# Exploring a minibinder interface with a DUF5606 protein

The target is the DUF5606 domain-containing protein from a Chitinophagaceae bacterium.

Target sequence: MEYSQLVAVSGLSGLFELMSSKADGGIVRSLEDQSTRFVSTRVHQFSHLESIEVYTIRENVNLVEVFKAMEKATLPLPAEKDATAIRTYFKSVFPDMDFERVYDSDRKKMIKWFSQLKKANIELKLSEQE

Starting minibinder sequence: QLAKYLIRKLFPPSKGLPKNIKELQKMMDKAAKQGFSALLPPEDARKARKIFRKASKKVYEFIKKNGKSDEGFEEFLKEIIEFLKEQ

Co-folded model of the target and the binder:
Amino acid sequence: MEYSQLVAVSGLSGLFELMSSKADGGIVRSLEDQSTRFVSTRVHQFSHLESIEVYTIRENVNLVEVFKAMEKATLPLPAEKDATAIRTYFKSVFPDMDFERVYDSDRKKMIKWFSQLKKANIELKLSEQE
Amino acid sequence: QLAKYLIRKLFPPSKGLPKNIKELQKMMDKAAKQGFSALLPPEDARKARKIFRKASKKVYEFIKKNGKSDEGFEEFLKEIIEFLKEQ
Repeated sequence: MEYSQLVAVSGLSGLFELMSSKADGGIVRSLEDQSTRFVSTRVHQFSHLESIEVYTIRENVNLVEVFKAMEKATLPLPAEKDATAIRTYFKSVFPDMDFERVYDSDRKKMIKWFSQLKKANIELKLSEQE
Repeated sequence: QLAKYLIRKLFPPSKGLPKNIKELQKMMDKAAKQGFSALLPPEDARKARKIFRKASKKVYEFIKKNGKSDEGFEEFLKEIIEFLKEQ
């Protein structure tokens, strides 16, 4: 399972693997519990994980760069519900982050998503090729 | 067409065009955080990401040059829209 196959779904927690898609939605598999479900575009937006970016005090970076920094750090992950601990964590791990433009809810997602990526042993690599 | 997708994503008809640089930046921020539709083929999503990053750099440079002033914003917005249409 590759990083490029993962999707984020609005209104749903965690990451999903896209199993199949049509114009009106897709079947996704949760990385959390392996359950499958149909996701309708009438109710949800679902996006390629590899297309998500994070604002920094300079240029935007691909979210994968934040995850790579988290992987390189030896710090334990903070609890998902502790916004202050999460903010402190990212100030240590990725200090270039723009903490005013990146919200607490965005950082909470990053914590959960990283935990799921590591549990599933997903290589942090974009699908760019020439 | 990818240009139509990006314009609709950044400037949805229901919200109209941004009136100032602060609104444009908020729209760009929202689009960056959302990422691009999983219904796009991966090749198109990668292309959209590259085009979006170029537009984001133009916005950043406008803010860097102008600080908190909206002088020239209407012309700048037209430039951004035309850039997206040409992609």

All structures and binding effects described here are computed predictions, not measurements.

## The binder's loop and flanking helices

Against the target, the Pro41Ser variant is predicted to perform on par with the starting design. Pro41, in the binder's loop, has no steady partner, and serine only grazes the target's His48. Some packing against the target's Val7 and Glu53 disappears elsewhere, at no evident cost. The starting design stays.

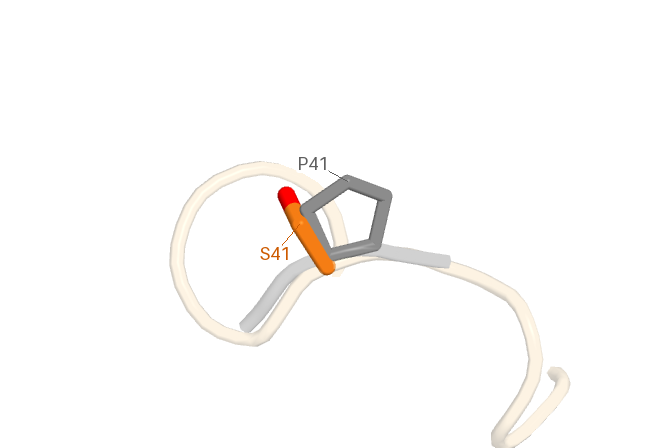
Pro41Ser, with the old side chain in gray and the new one in orange; target residues are blue in the close-ups, but none is near enough to appear here. The close-ups each come from a single predicted structure, whose polar contacts are dashed; the text follows the consensus of the predictions, so the two can differ.

As far as binding goes, Lys9Phe is predicted to be beneficial, and it becomes the best design so far. Neither residue at this helix 1 position holds a steady contact with the target, so the effect is presumably indirect. Elsewhere, the binder's Gln34 and Tyr60 settle against the target's Gln45 and Arg58, respectively, and the binder's Arg49 gains a salt bridge to the target's Glu50, while some other contacts fade.

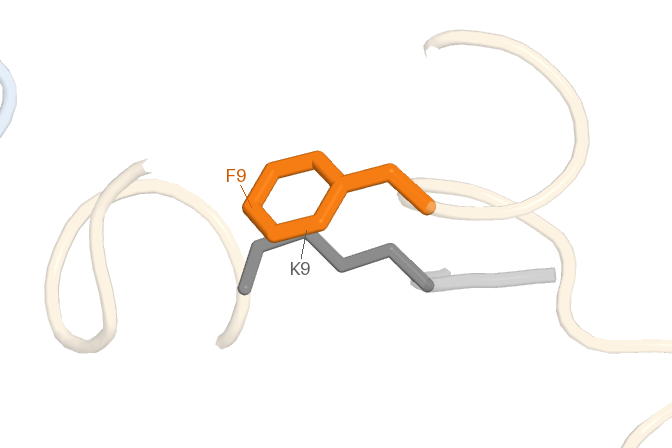
Lys9Phe, with no target residue near enough to be drawn.

After Tyr60Val, the binder is predicted to bind more loosely. Tyr60 reaches from helix 3 to lie against the target's Arg58 and Glu59. Valine keeps neither contact, probably because it is too short, and tyrosine stays.

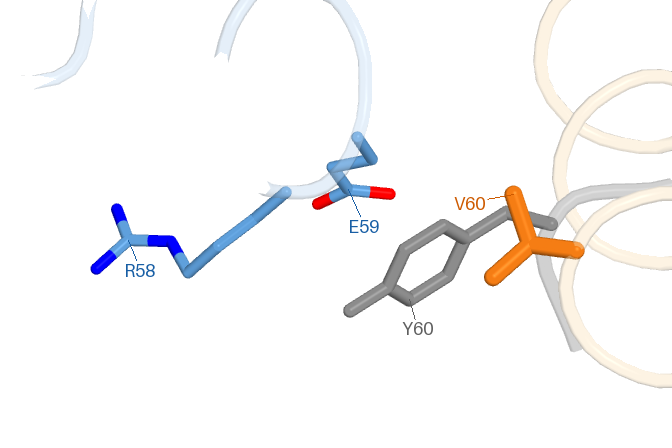
Tyr60Val beside the target's Arg58 and Glu59.

For Ala38Phe, the predicted outcome is a large loss of affinity. The loop's Ala38 nestles against the target's Val7, Phe46 and Ser47, and its backbone hydrogen bonds to that of Phe46. With phenylalanine, the binder cannot be placed reliably on the target. A site that fits a methyl group probably has no room for a ring.

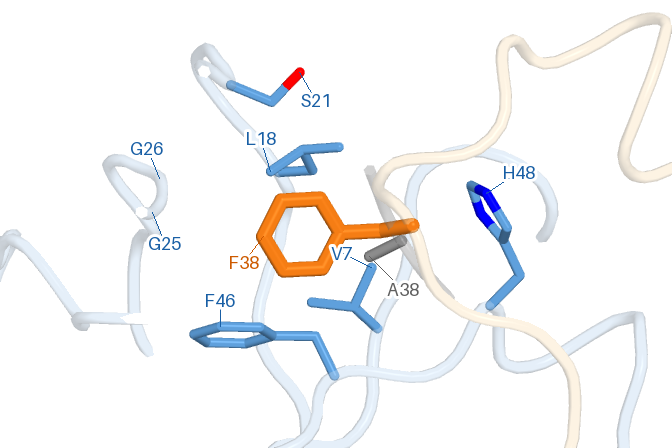
Ala38Phe among target residues including Val7, Leu18, Phe46 and His48.

The Lys50Arg variant is expected to match the best design so far, and is not carried forward. Both side chains are positive, and both merely brush the target's Gln129 from helix 3, so the interface hardly changes.

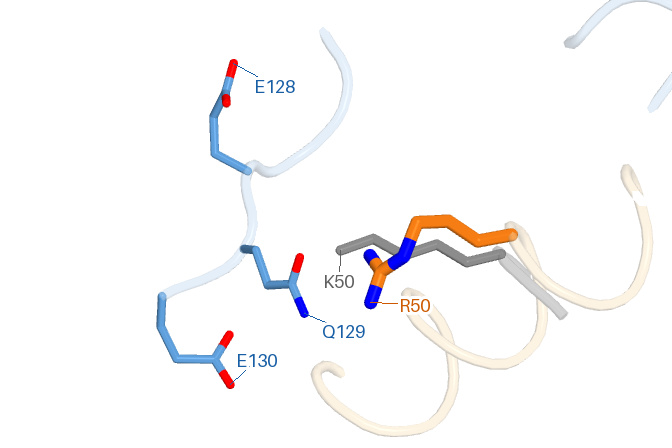
Lys50Arg near the target's Glu128, Gln129 and Glu130.

## Around the target's Gln45, His48 and Glu50

Ala45Arg is predicted to be detrimental to binding. In helix 3, Ala45 rests against the target's His48. Arginine keeps that contact and adds a hydrogen bond to it, plus a salt bridge to the target's Glu50. However, the backbones of the binder's Ser37 and Leu40 lose their hydrogen bonds to His48, and the binder's Tyr60 leaves the target's Arg58. The longer side chain seems to win its own contacts at the loop's expense.

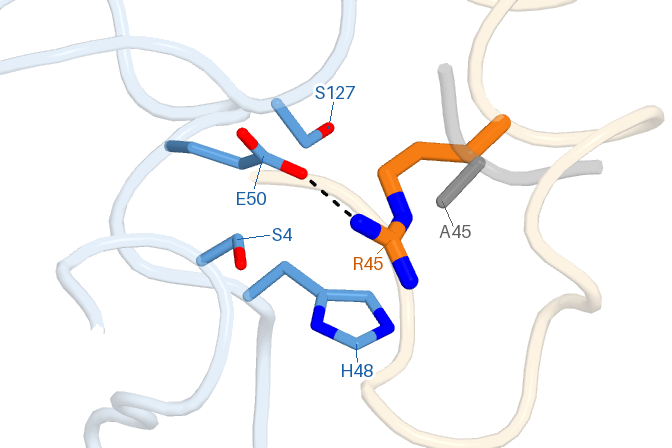
Ala45Arg with the target's Ser4, His48, Glu50 and Ser127.

After Gln34Leu, the binder is expected to bind as before. At the end of helix 2, leucine leans on the target's Gln45 just as glutamine does. The hydrogen bond to the target's Ser47 comes from the binder's backbone and survives too, which may explain the tolerance. Glutamine stays.

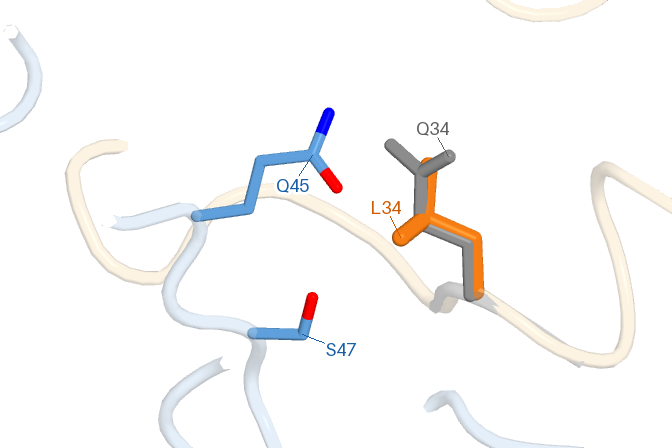
Gln34Leu next to the target's Gln45 and Ser47.

The prediction for Arg49Glu is a steep drop in affinity. Arg49, in helix 3, forms a salt bridge with the target's Glu50, and the variant has no dependable bound arrangement. Reversing the charge probably turns attraction into repulsion in an acidic area that also holds the target's Glu53.

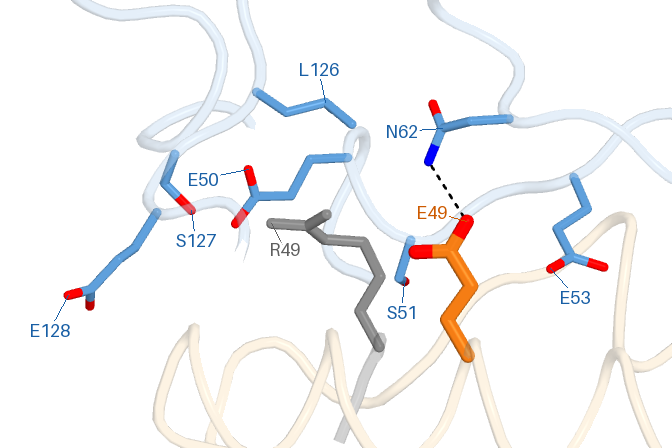
Arg49Glu amid target residues including Glu50, Glu53, Leu126 and Ser127.

The Leu40Lys variant is predicted to perform far worse than the best design so far. This loop position keeps its backbone hydrogen bond to the target's His48, although the salt bridge between the binder's Arg49 and the target's Glu50 disappears. The contacts do not readily explain so large a loss. One possibility is that the hydrophobic leucine supports the loop's shape in a way that charged lysine cannot.

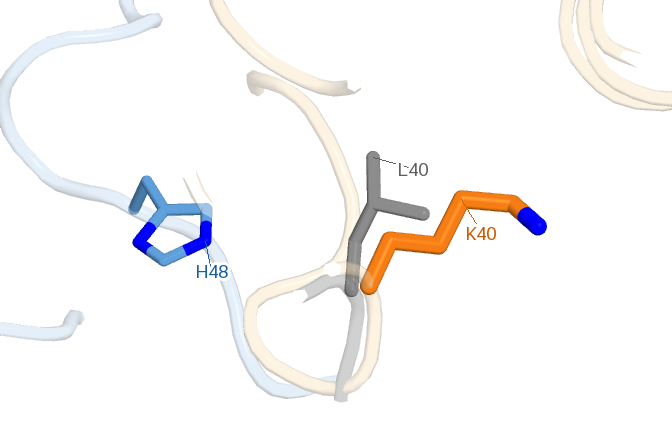
Leu40Lys beside the target's His48.

## Helix 2 and the surface around the target's Tyr55

For binding, Ala32Tyr is computed to be severely detrimental. The binder's Ala32 sits close enough to the target's Glu53 for their backbones to hydrogen bond. No convincing complex emerges with tyrosine, whose bulk probably blocks that close approach.

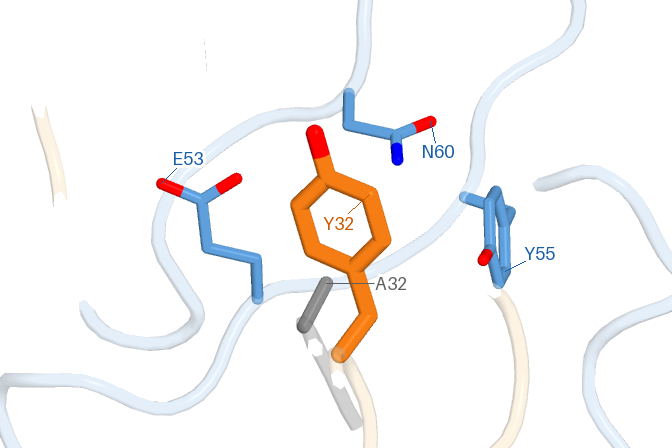
Ala32Tyr with the target's Glu53, Tyr55 and Asn60.

After Asp29Tyr, the binder is predicted to bind tighter, making this the best design so far. The binder's Asp29 lies against the target's Tyr55 and forms a salt bridge with its Arg101. Tyrosine gives up the salt bridge but packs against both residues, and hydrogen bonds to the target's Asp106 and the backbone of Arg101. A broad ring with a polar tip appears to suit this mixed aromatic and charged surface.

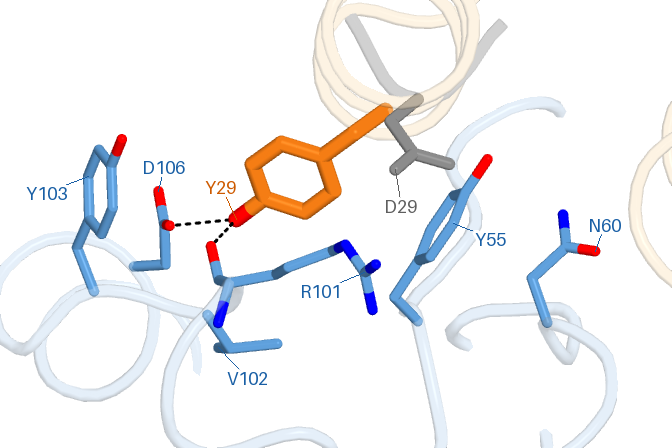
Asp29Tyr among target residues including Tyr55, Arg101 and Asp106.

For Met28Ile + Ala32Leu + Lys33Met, the predicted outcome is a large loss of affinity. Before these helix 2 replacements, Met28 skims the target's Tyr55, Ala32 pairs with the backbone of the target's Glu53, and Lys33 forms a salt bridge with the target's Asp106. Afterward, the binder's placement is uncertain. Crowding at position 32 would fit the Ala32Tyr result, but methionine also removes a charge, and no single replacement can be blamed.

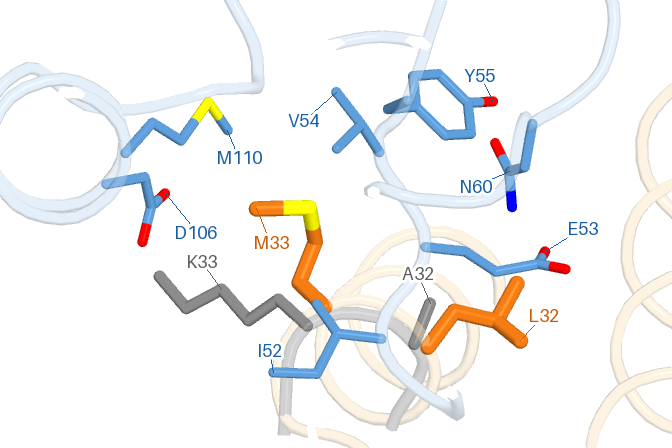
Ala32Leu and Lys33Met near target residues including Glu53, Tyr55 and Asp106.

The Tyr29Arg variant is predicted to fall short of the best design so far. Arginine lies along the target's Tyr55, Arg101 and Tyr103, but lacks tyrosine's hydrogen bonds to the target's Asp106 and Arg101 backbone. Losing these while bringing a positive charge next to Arg101 may account for the decline in this setting.

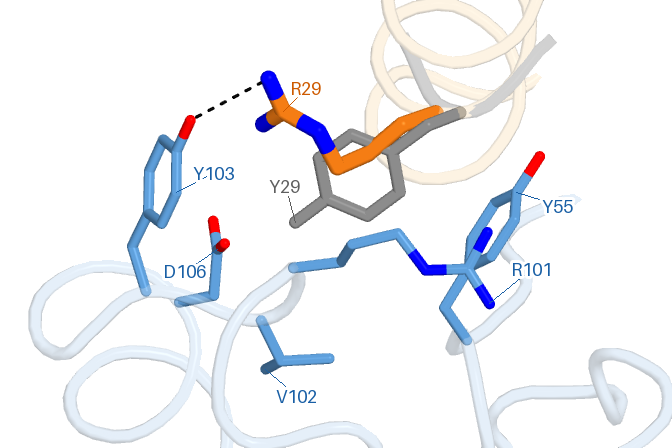
Tyr29Arg with the target's Tyr55, Arg101, Tyr103 and Asp106.

Gln25Trp + Tyr29Arg + Pro41Ser is predicted to benefit binding, and all three replacements enter the best design so far. In helix 2, Gln25 only grazes the target's Tyr55 and Arg101, whereas Trp25 rests on the target's Glu59. The binder's Arg29 now lies against the target's Tyr55 and Asn60, hydrogen bonding to Asn60 and to the target backbone at Thr56 and Arg58, although it remains near the positive Arg101. The loop's Ser41 just brushes the target's His48, and the binder's Lys57 gains a salt bridge to Glu59.

Individually, Tyr29Arg is unfavorable and Pro41Ser is neutral in the starting design. Tryptophan may help arginine find different partners, but it is never tested alone, so the credit belongs to the combination.

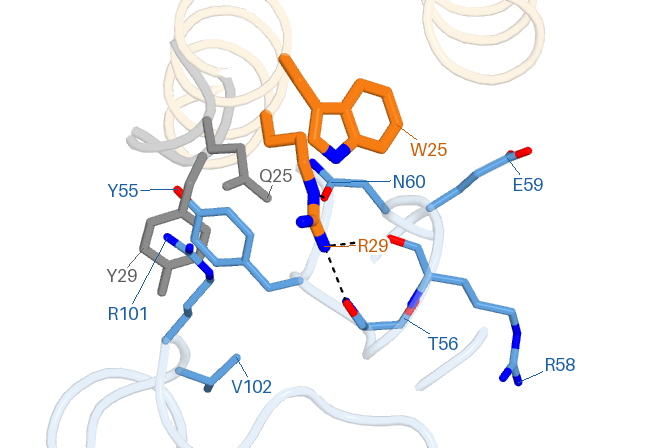
Gln25Trp and Tyr29Arg among target residues including Tyr55, Thr56, Arg58, Glu59 and Asn60.

## The helices facing the target's His48, Glu59 and Asn60

After Ala45Lys, the binder is expected to bind much more loosely. Lysine keeps alanine's contact with the target's His48, and adds a salt bridge to its Glu50 and a hydrogen bond to its Ser4 backbone. Meanwhile, the binder's Trp25 leaves the target's Glu59, and the binder's Arg29 loses part of its hydrogen bond network. As with Ala45Arg, a long, charged side chain here seems to shift the rest of the interface.

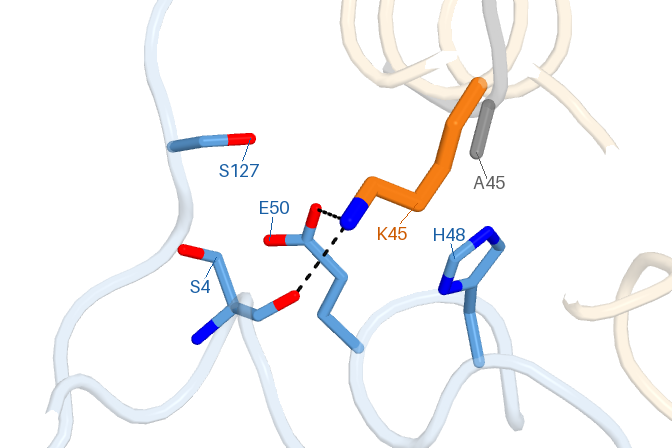
Ala45Lys with the target's Ser4, His48, Glu50 and Ser127.

For Arg29Asn, the prediction is a loss of affinity. Asparagine still touches the target's Tyr55 and hydrogen bonds to its Asn60, but appears too short to reach the target backbone at Thr56 and Arg58. The binder's Trp25 also loses its packing against the target's Glu59, and the binder's Lys57 its salt bridge. Arginine stays.

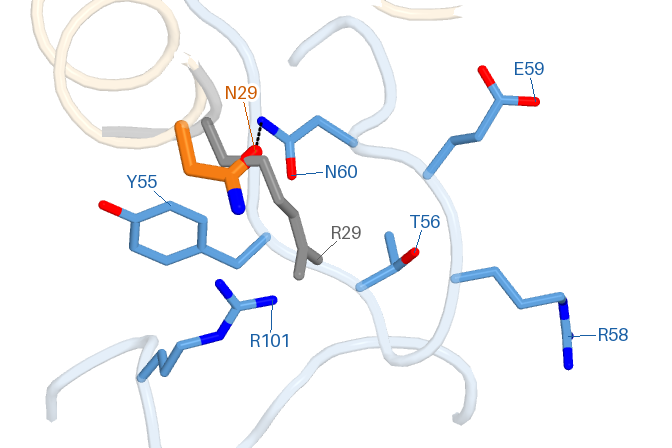
Arg29Asn near target residues including Tyr55, Thr56, Arg58 and Asn60.

The Glu61Asp variant is expected to perform about as well as the best design so far, and is not adopted. Neither acidic side chain at this helix 3 position engages the target steadily. The salt bridge from the binder's Lys57 to the target's Glu59 disappears, which suggests that it contributes little by itself.

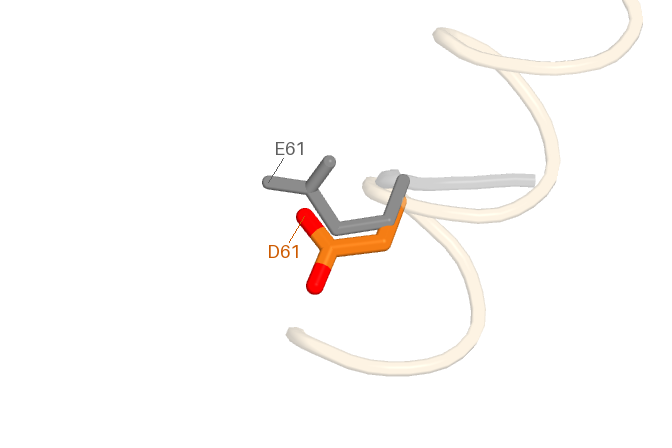
Glu61Asp, with no target residue close enough to be shown.

## The loop beside the target's Ser51

As far as binding goes, Gly35Thr is predicted to be strongly detrimental. The binder's Gly35, just past helix 2, makes only glancing contact with the target's Ser47, Ser51 and Ile52, yet threonine leaves no reliable bound structure. Glycine may permit a backbone turn or a close fit that a branched side chain cannot manage.

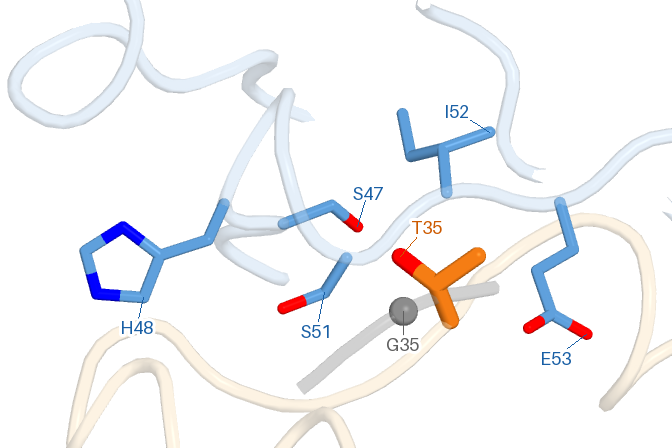
Gly35Thr among target residues including Ser47, Ser51 and Ile52.

After Phe36Gln, the binder is predicted to bind far more weakly. Glutamine preserves the loop's backbone hydrogen bonds to the target's His48 and Ser51, as well as the packing on Ser51, so local contacts do not explain the result. Farther away, the binder's Trp25 moves from the target's Glu59 to its Arg101, and the binder's Arg29 lets go of the target backbone at Thr56 and Arg58. The phenyl ring may help hold the loop and helix 2 in position.

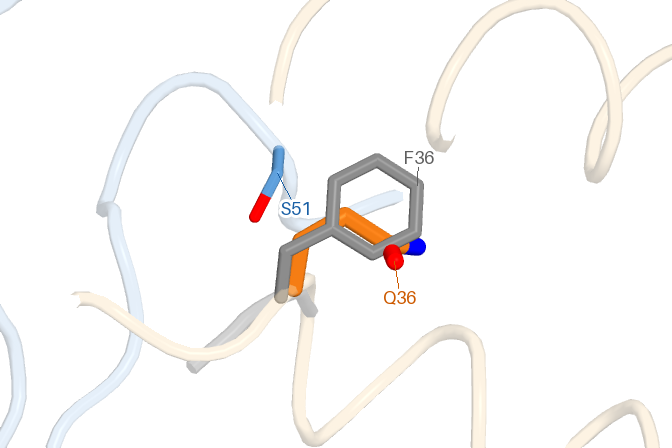
Phe36Gln beside the target's Ser51.

## The whole interface

The best design overall comes from the Gln25Trp + Tyr29Arg + Pro41Ser variant. Relative to the starting design, it carries Lys9Phe + Gln25Trp + Asp29Arg + Pro41Ser and is predicted to bind far better, with a confidently modelled interface.

Final sequence: QLAKYLIRFLFPPSKGLPKNIKELWKMMRKAAKQGFSALLSPEDARKARKIFRKASKKVYEFIKKNGKSDEGFEEFLKEIIEFLKEQ

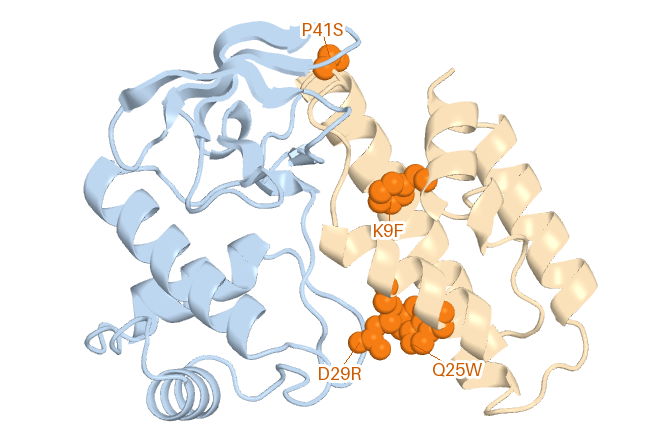
The final complex, with the target in pale blue, the binder in pale orange and side chains that differ from the start as orange spheres.

The predictions favor a binder whose loop backbone, at positions 36, 38 and 40, hydrogen bonds to the target's Phe46, His48 and Ser51, with the binder's Leu39 packed alongside. They prefer glycine at binder position 35, hydrophobic phenylalanine and leucine at 36 and 40, and small alanines at the close approaches of 32, 38 and 45.

Around that center, they favor side chains with reach. In helix 2, tyrosine at 29 suits the target's Tyr55 and Arg101, while arginine does better only in the company of the binder's Trp25 and Ser41. Helix 3 is best served by a positive Arg49 near the target's acidic patch and an aromatic Tyr60 against the target's Glu59. Phe9 in helix 1 appears to help indirectly, and binder positions 34, 41, 50 and 61 tolerate the replacements tried.

The predictions argue against adding bulk at the small positions, reversing the charge at 49, or making 36 or 40 polar. They also disfavor an extra salt bridge from position 45, where it comes at the cost of hydrogen bonds and packing elsewhere.